# Tuning a nanobody against a DUF4325 domain-containing protein

The target was a DUF4325 domain-containing protein from Gammaproteobacteria: MIKTITIVNDFSQSPYGRNEDDVTPEEYKNTGKAFRETLLAPALRDKSNDKVIVVLTGYNRYGRSFLDEAFGGLIRKDGFTYQELLKRLEYKHDTVKSIVNLISERLVKAAKDLGQLPDEDI

The starting nanobody was: QVQLQESGGGSVQAGGSLRLSCVASGSTSNIIFMDWYRQAPGKQRELVAGIAINDHTYYGDFVKGRFTISRDNAKNTVYLQMDSLKPEDTAVYYCAAIRGELNRGRTEYWGHGTQVTVSS

The predicted pose of the binder on its target:
């Protein structure tokens, strides 16, 4: 099965901040931690989902902290491996490629920090 | 569709306690947040407490440890235990549910409210 999550439709029209330490209590529901823990990680834990697609289109001002917590946190905090995520996670933005590139960079960084990636091409 | 029913409101003297309940019914499977808000006459509605589907809790700054939110998933019920009540806690308390509906977007549902009155 393919599960699609569109952040601005399914989660928040104003995604912002890393976690509860960055925001007011009401704004917690906009954070990368809230997105990861309530929607993204559960969708990936459901093994009937062969692929989870995150659509970031509809918002252009995602912060690095939001994306790092939402995606890098999958490896650092939820126990996913980079190899599993390569097979099962897709993320896209129809107009701002730099958002997609930043997500990829944060996943690679988290994977290297946890020893999941070899030192390829070095 | 989600329906929310609040109960447990009433009148107490300052320093007293109340426990509010919010029962969710209908299409509850994709509720990702359940919140308590309050609104006093002439004031804006404000967050009291909330609980995420993974049991993470968050509290409005004015709560200062006096209130506790909890959930019983078997009963689709969220509770607000309110201790050390003050006259300024007098308000209508509303339950809210936020569904993350894939392909339909985020939807907010609200209960009708329950009155809490704290006399000095």
């Amino acid at each position: 099965m393919i599960k699609t999550i569109t952040i601005v439709n399914d989660f928040s029209q104003s995604p912002y901040g890393r976690n509860e330490d960055d925001v007011t209590p009401e704004e917690y529901k906009n954070t990368g931690k809230a997105f990861r823990e309530t929607l993204l990680a559960p969708a990936l834990r459901d093994k009937s989902n062969d692929k989870v697609i995150v659509v970031l289109t509809g918002y252009n001002r995602y912060g690095r902290s939001f994306l790092d917590e939402a995606f890098g946190g999958l490896i650092r905090k939820d126990g996913f491996t980079y190899q599993e995520l390569l097979k099962r996670l897709e993320y896209k933005h129809d107009t701002v490629k730099s958002i997609v590139n930043l997500i990829s960079e944060r996943l690679v960084k988290a994977a290297k920090d946890l020893g999941q990636l070899p030192d390829e091409d070095i | 569709q989600v329906q929310l029913q609040e109960s447990g409101g009433g009148s107490v003297q300052a320093g007293g306690s109340l426990r509010l309940s919010c029962v969710a019914s209908g299409s509850t499977s994709n509720i990702i947040f359940m919140d308590w808000y309050r609104q006093a006459p002439g004031k804006q509605r404000e967050l009291v407490a909330g609980i995420a589907i993974n049991d993470h809790t968050y509290y409005g700054d004015f709560v200062k440890g006096r209130f506790t939110i909890s959930r019983d998933n078997a009963k689709n019920t969220v509770y607000l235990q309110m201790d050390s009540l003050k006259p300024e806690d007098t308000a209508v308390y509303y339950c809210a549910a936020i569904r993350g509906e894939l392909n339909r977007g985020r939807t907010e549902y609200w209960g009708h409210g329950t009155q809490v009155t704290v006399s000095s």

The site was largely helical. On the binder, Asp35 formed a salt bridge with target Lys29, Tyr37 hydrogen-bonded to target Glu26 and Lys29, and Phe33, Tyr58 and Ile98 gathered around the same lysine. CDR2 lay along target Tyr28, Glu37 and Thr38, while CDR3 reached the target's N-terminal segment, where binder Arg106 paired backbone to backbone with target Asn9. Numbering is sequential along each chain and follows no antibody scheme.

All structures and effects on binding described here were computed, and none was measured. Each mutant was built on, and compared with, the best design so far, called the template. Mutations are always in the binder.

## 1. p.Ile53Ser and p.Asn54Ala

Together, p.Ile53Ser and p.Asn54Ala in CDR2 were predicted to be helpful. Ile53 had rested against target Thr38, which the smaller serine only grazed. Ala54 replaced a hydrogen bond to target Glu37 with simple packing, and binder His56 gained contact with target Glu20. Shorter side chains may have let the loop settle more comfortably, though neither mutation could be credited alone. Both entered the template.

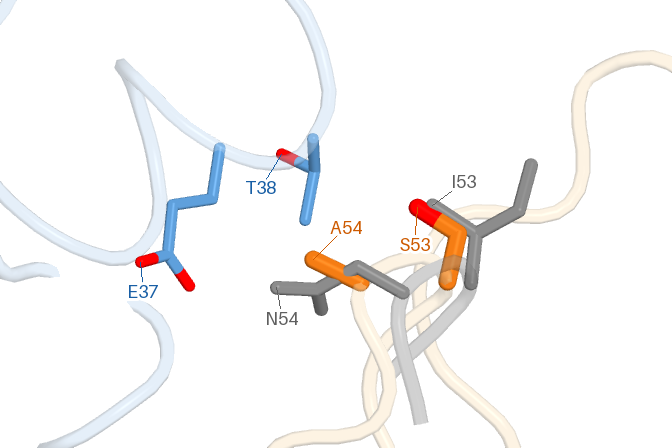
The p.Asn54Ala and p.Ile53Ser sites, with old side chains in gray, new ones in orange, and target Glu37 and Thr38 in blue. Dashes in these pictures mark polar contacts in a single prediction; the discussion ignores those that don't recur across predictions.

## 2. p.Phe33Leu and p.Ala54Ser

The mutant carrying p.Phe33Leu and p.Ala54Ser was far less likely to bind, by the model. In the template, Phe33 of CDR1 sat among target Phe11, Lys29, Ala34 and Thr38, and Ala54 touched target Glu37. The mutant could not be placed reliably on the target. Leucine is hydrophobic but lacks the broad, flat ring and may have underfilled that patch, although the serine could also have contributed. The template was kept.

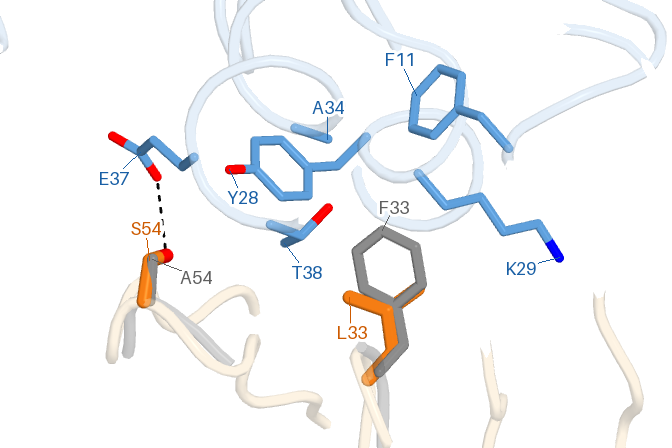
The p.Phe33Leu and p.Ala54Ser sites with target Phe11, Tyr28, Lys29, Ala34, Glu37 and Thr38.

## 3. p.Ile32Tyr and p.Tyr59Met

With p.Ile32Tyr in CDR1 and p.Tyr59Met in CDR2, the nanobody was expected to be a weaker binder. Tyr32 met target Thr38 and Leu39 just as isoleucine had, and position 59 stayed at the fringe of target Pro25. Binder Tyr58 picked up that proline, but CDR3 lost ground: Leu102 left target Ile5, and Gly105 and Arg106 lost, respectively, a backbone hydrogen bond and packing with target Asp10. The larger ring perhaps nudged CDR3 aside. Neither mutation was retained.

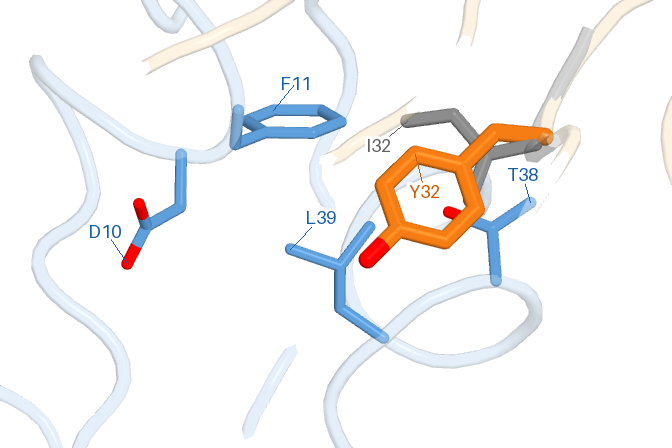
The p.Ile32Tyr site with target Asp10, Phe11, Thr38 and Leu39.

## 4. p.Phe33Leu and p.His56Thr

Pairing p.Phe33Leu with p.His56Thr was predicted to be very harmful. His56 in CDR2 had lain against target Glu20 and Tyr28, so both mutations removed a ring from the interface, and no dependable binding geometry emerged. Leu33 had now fared badly with different partners, which pointed to the loss of phenylalanine without isolating it. The template stood.

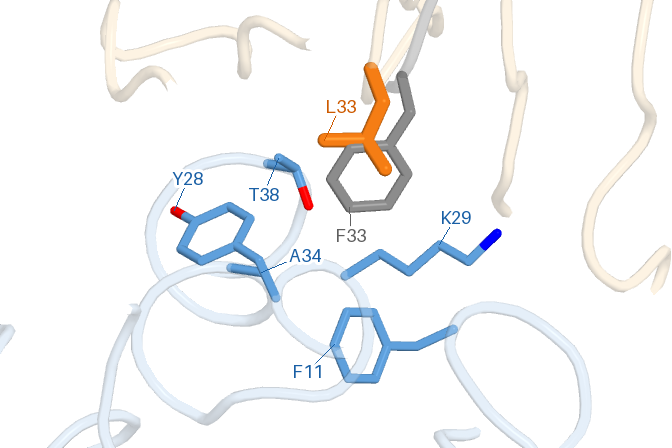
The p.Phe33Leu site with target Phe11, Tyr28, Lys29, Ala34 and Thr38.

## 5. p.Asn103Glu and p.Arg104Gln

A stronger binder was expected from p.Asn103Glu and p.Arg104Gln in CDR3. Asn103 had leaned on target Thr4 and Arg104 had skimmed target Asp10, whereas neither replacement held a lasting contact. Binder Leu102 also let go of target Lys3 and Ile5, and Gly105 lost its hydrogen bond to target Asp10, while Tyr58 gained target Pro25. These changes, mostly losses, did not explain the improvement. Both mutations were carried forward, leaving the loop more negatively charged.

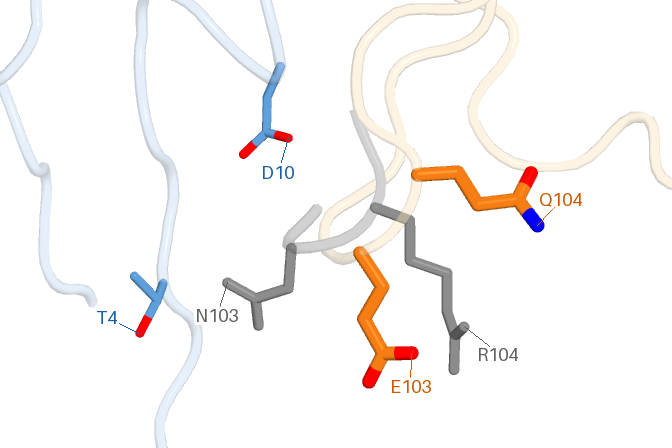
The p.Asn103Glu and p.Arg104Gln sites with target Thr4 and Asp10.

## 6. p.Ala54Leu and p.Leu102Phe

By the model, p.Ala54Leu with p.Leu102Phe made the nanobody much less likely to bind. Leu54 found nothing beyond target Glu37, which alanine already reached. In CDR3, Leu102 had touched target Thr4 and made a backbone hydrogen bond to target Asn9; phenylalanine lay against target Lys3 and Ile5 instead. Elsewhere, binder Phe33 lost target Phe11, Tyr37 its hydrogen bond to target Glu26, and Tyr58 its contact with target Pro25. Bulk at the edges may have disturbed the seating of the centre. The pair was dropped.

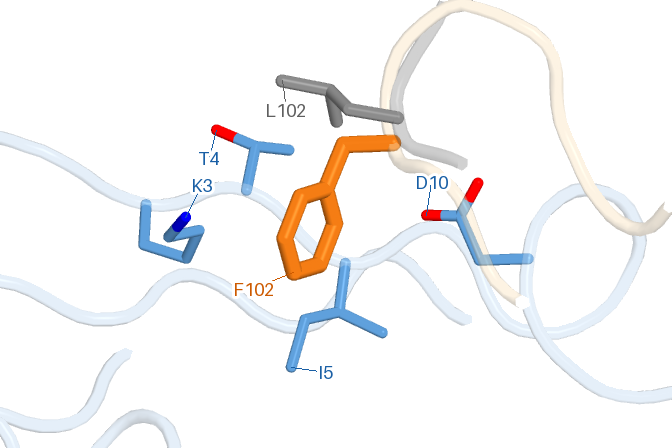
The p.Leu102Phe site with target Lys3, Thr4, Ile5 and Asp10.

## 7. p.Glu101Ser and p.Gly105Arg

The CDR3 mutations p.Glu101Ser and p.Gly105Arg were predicted to be harmless, with no real gain. Position 101 only brushed target Asp10 before and after, position 105 remained marginal at target Asn9, and binder Leu102 regained target Lys3. Removing an acid and adding a base near an aspartate might seem attractive, but no salt bridge appeared. The template was unchanged.

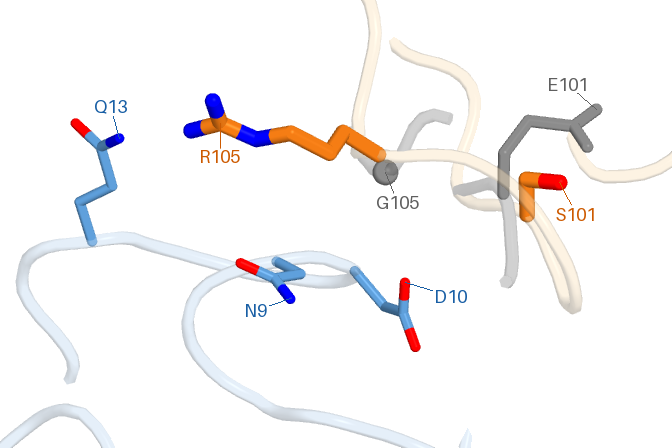
The p.Gly105Arg and p.Glu101Ser sites with target Asn9, Asp10 and Gln13.

## 8. p.Phe33Val and p.Leu102Gln

Combining p.Phe33Val and p.Leu102Gln was expected to give a far weaker binder. In this template the Phe33 ring touched target Tyr28 as well as Phe11, Lys29, Ala34 and Thr38, a span that short, branched valine probably could not cover. Glutamine meanwhile put a polar group where Leu102 had met target Thr4. The modelled complex was too uncertain to reveal new contacts, and neither mutation was kept.

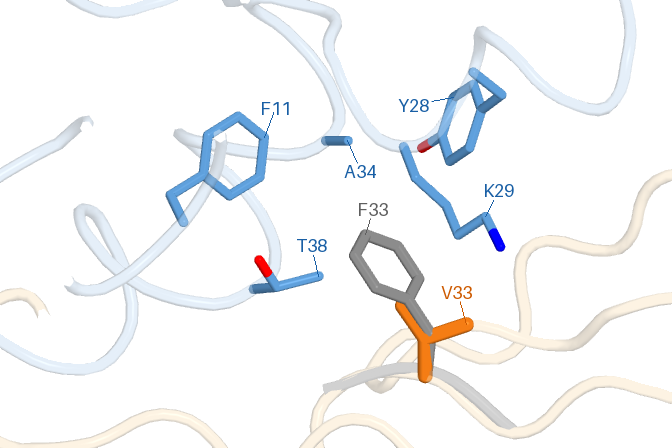
The p.Phe33Val mutant laid onto the template's pose, with target Phe11, Tyr28, Lys29, Ala34 and Thr38.

## 9. p.His56Asn and p.Gly105Ala

The pair p.His56Asn and p.Gly105Ala was predicted to be strongly harmful. Asn56 stayed against target Tyr28 and even hydrogen-bonded to it, but no longer reached target Glu20. Ala105 scarcely met target Asn9. Binder Tyr37 lost its bond to target Glu26, Tyr58 left target Pro25, and Arg106 left target Phe11. Either the histidine ring or the backbone freedom of glycine might have supported those contacts. The template stayed in place.

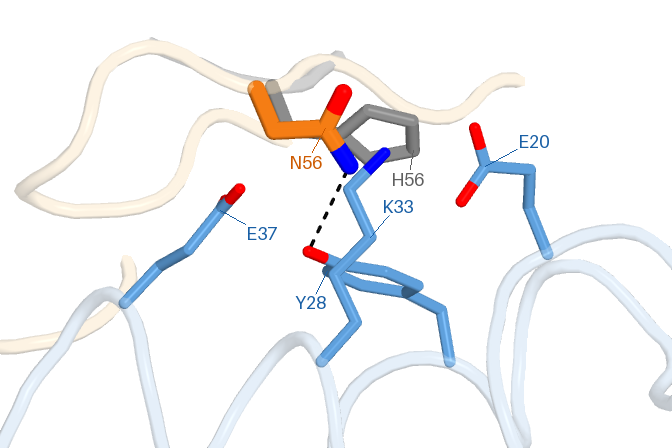
The p.His56Asn site with target Glu20, Tyr28, Lys33 and Glu37.

## 10. p.Phe33Ala and p.Ile98Met

After p.Phe33Ala and p.Ile98Met, binding was far less likely, by the model. Both Phe33 and the CDR3 residue Ile98 had flanked target Lys29, whose long hydrocarbon stem suits nonpolar neighbours. Alanine removed the ring outright, and flexible methionine apparently did not compensate, since no trustworthy arrangement of the complex was found. The mutant was set aside.

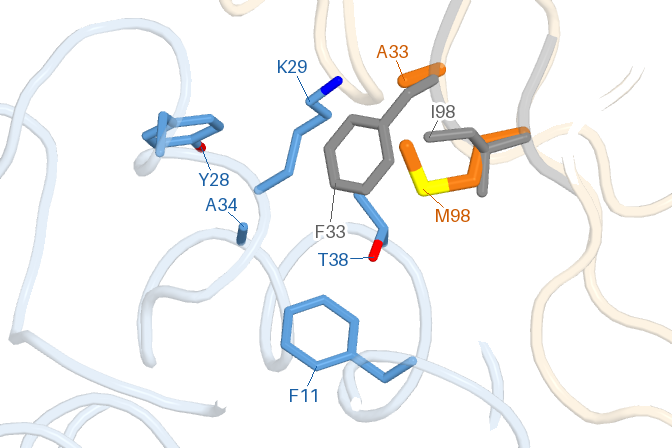
The p.Phe33Ala and p.Ile98Met mutant laid onto the template's pose, with target Phe11, Tyr28, Lys29, Ala34 and Thr38.

## 11. p.His56Trp and p.Leu102Tyr

A much weaker binder was expected with p.His56Trp and p.Leu102Tyr. Tryptophan kept histidine's partners, target Glu20 and Tyr28. Tyr102 gave up target Thr4 and Asn9, spread over Lys3, Ile5, Leu39 and Ala43, and hydrogen-bonded to the Leu39 backbone. Yet binder Tyr37 and Tyr58 again lost their links to target Glu26 and Pro25, respectively. The richer contacts at one edge may have come at the expense of the fit across the site. Neither mutation went forward.

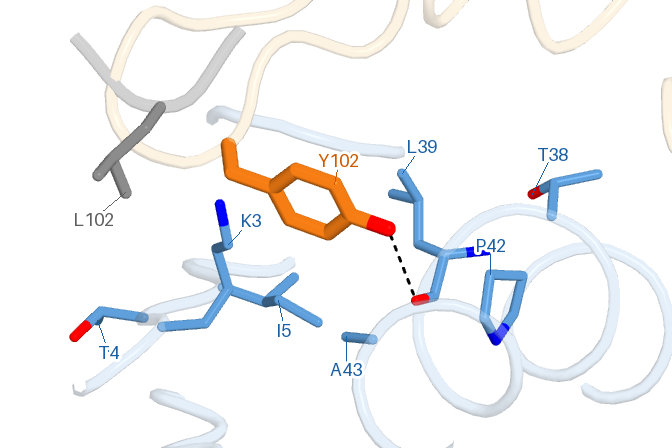
The p.Leu102Tyr site with target Lys3, Thr4, Ile5, Thr38, Leu39, Pro42 and Ala43.

## 12. p.Ile32His and p.Ala54Val

Introducing p.Ile32His and p.Ala54Val was predicted to be very harmful. His32 retained packing with target Thr38 and Leu39 and added a hydrogen bond to the Thr38 backbone, while Val54 still touched target Glu37. However, binder Phe33 and Arg106 both lost target Phe11, and Tyr58 lost target Pro25. Larger residues here possibly held the nanobody away from Phe11. The template was retained.

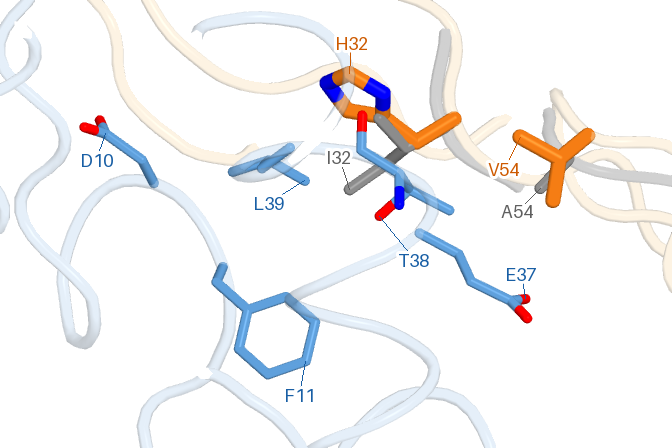
The p.Ile32His and p.Ala54Val sites with target Asp10, Phe11, Glu37, Thr38 and Leu39.

## 13. p.Met34Thr and p.Gly100Ser

With p.Met34Thr in CDR1 and p.Gly100Ser in CDR3, the nanobody was more likely to bind, by the model. Gly100 had hardly reached target Asp10, but serine hydrogen-bonded to its backbone. Position 34 had no persistent target contact in either form, and binder Tyr58 lost target Pro25, suggesting that this contact was dispensable. The new bond was the most visible explanation, though an indirect effect of Thr34 remained possible. Both mutations joined the template.

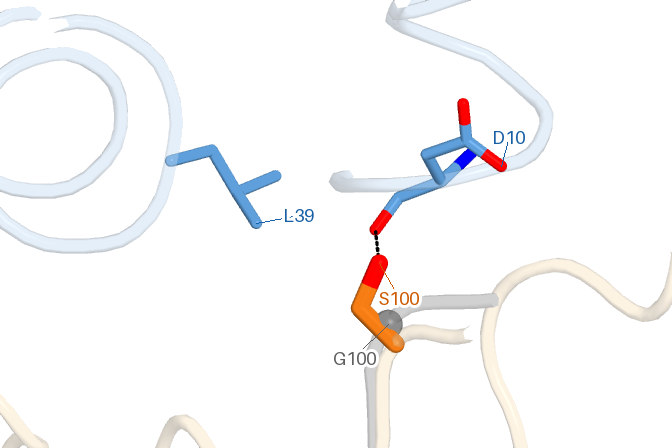
The p.Gly100Ser site with target Asp10 and Leu39.

## 14. p.Ala52Asn and p.Leu102Ile

The mutant with p.Ala52Asn and p.Leu102Ile was expected to bind about as well as the template. In CDR2, Ala52 had only grazed target Thr38; asparagine packed against it and hydrogen-bonded to target Tyr28 and Glu37. Ile102 exchanged a faint touch on target Thr4 for Lys3 and Ile5. Binder Glu103 engaged target Thr4, including its backbone, and Asp61 met target Pro25. The added bonds may merely have repaid the cost of taking polar groups out of water. The pair was not adopted.

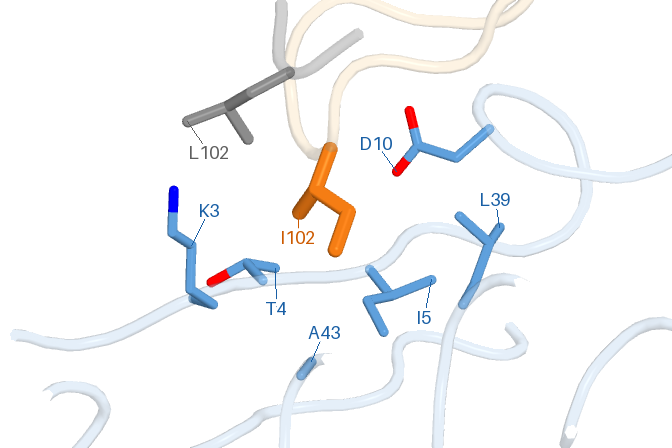
The p.Leu102Ile site with target Lys3, Thr4, Ile5, Asp10, Leu39 and Ala43.

## 15. p.Ala52Asn and p.Glu101Ile

Alongside p.Glu101Ile, p.Ala52Asn was predicted to be harmless but no help. Asn52 again bonded to target Tyr28 and Glu37, and Ile101 stayed as peripheral to target Asp10 as glutamate had been. Binder Asp61 gained target Pro25, and Leu102 gained target Ile5 and Asp10. Once more, extra contacts brought no predicted advantage, and the template stood.

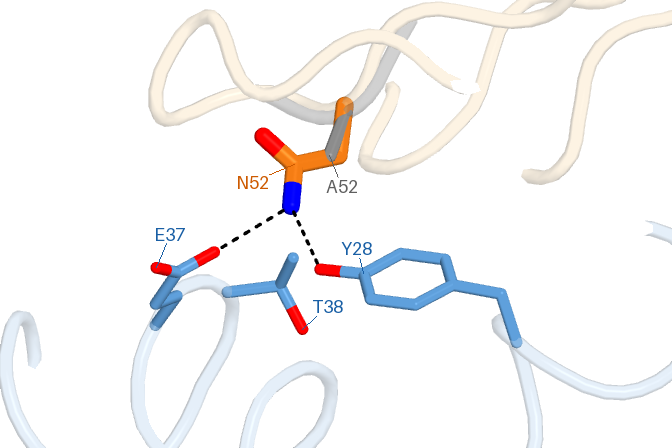
The p.Ala52Asn site with target Tyr28, Glu37 and Thr38.

## 16. p.Ala54Asn and p.Ser100Ala

The mutations p.Ala54Asn and p.Ser100Ala were expected to yield a weaker binder. Asn54 restored the original hydrogen bond to target Glu37. Ala100, lacking a hydroxyl, lost the bond to the target Asp10 backbone and only skirted Asp10 and Leu39. This fitted a preference for alanine at 54, serine at 100, or both. Neither mutation was kept.

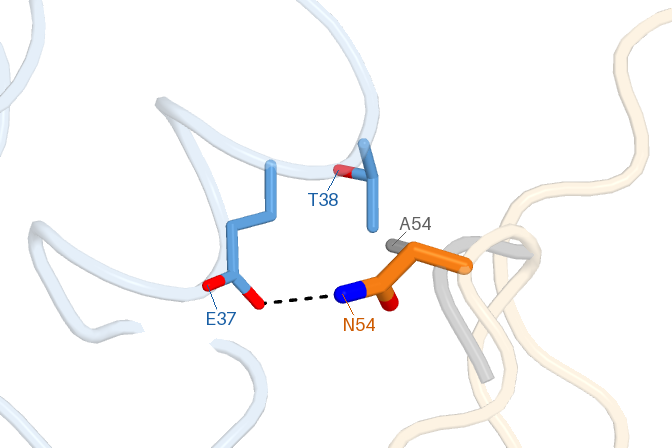
The p.Ala54Asn site with target Glu37 and Thr38.

## The resulting design and what the target favors

The best design was mutant 13: QVQLQESGGGSVQAGGSLRLSCVASGSTSNIIFTDWYRQAPGKQRELVAGIASADHTYYGDFVKGRFTISRDNAKNTVYLQMDSLKPEDTAVYYCAAIRSELEQGRTEYWGHGTQVTVSS

It carried p.Met34Thr, p.Ile53Ser, p.Asn54Ala, p.Gly100Ser, p.Asn103Glu and p.Arg104Gln. Its interface was modelled with confidence, and it was expected to be a far stronger binder than the starting nanobody.

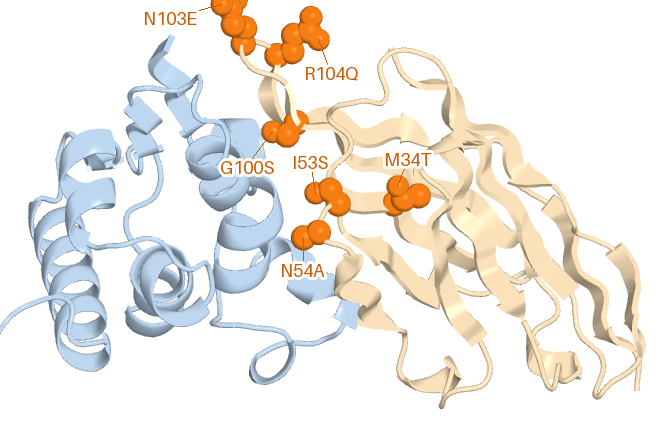
The whole final complex, with the target in pale blue, the binder in pale orange, and side chains that differ from the start as orange spheres.

The predictions favor phenylalanine at binder position 33, set among target Phe11, Tyr28, Lys29, Ala34 and Thr38. Every mutant with a smaller residue there lacked a reliable pose, although each carried a second mutation. Around it, the modelled interface relies on residues that were never varied: acidic Asp35 for target Lys29, Tyr37 for hydrogen bonds to target Glu26 and Lys29, Leu47 and Tyr58 for packing, and Arg106 for bonds to the target backbone at Asn9 and Phe11.

Nearby, the predictions favor modest side chains: isoleucine at binder position 32, serine and alanine at 53 and 54, histidine at 56, and a serine at 100 that can reach the target Asp10 backbone. Positions 52 and 101 appear tolerant, and 103 and 104 need not touch the target. With the caution that all mutations came in pairs, the predictions argue against enlarging position 54 or placing aromatic rings at 32 or 102. They also argue against new peripheral contacts that cost the packing on target Phe11 or the hydrogen bond to target Glu26.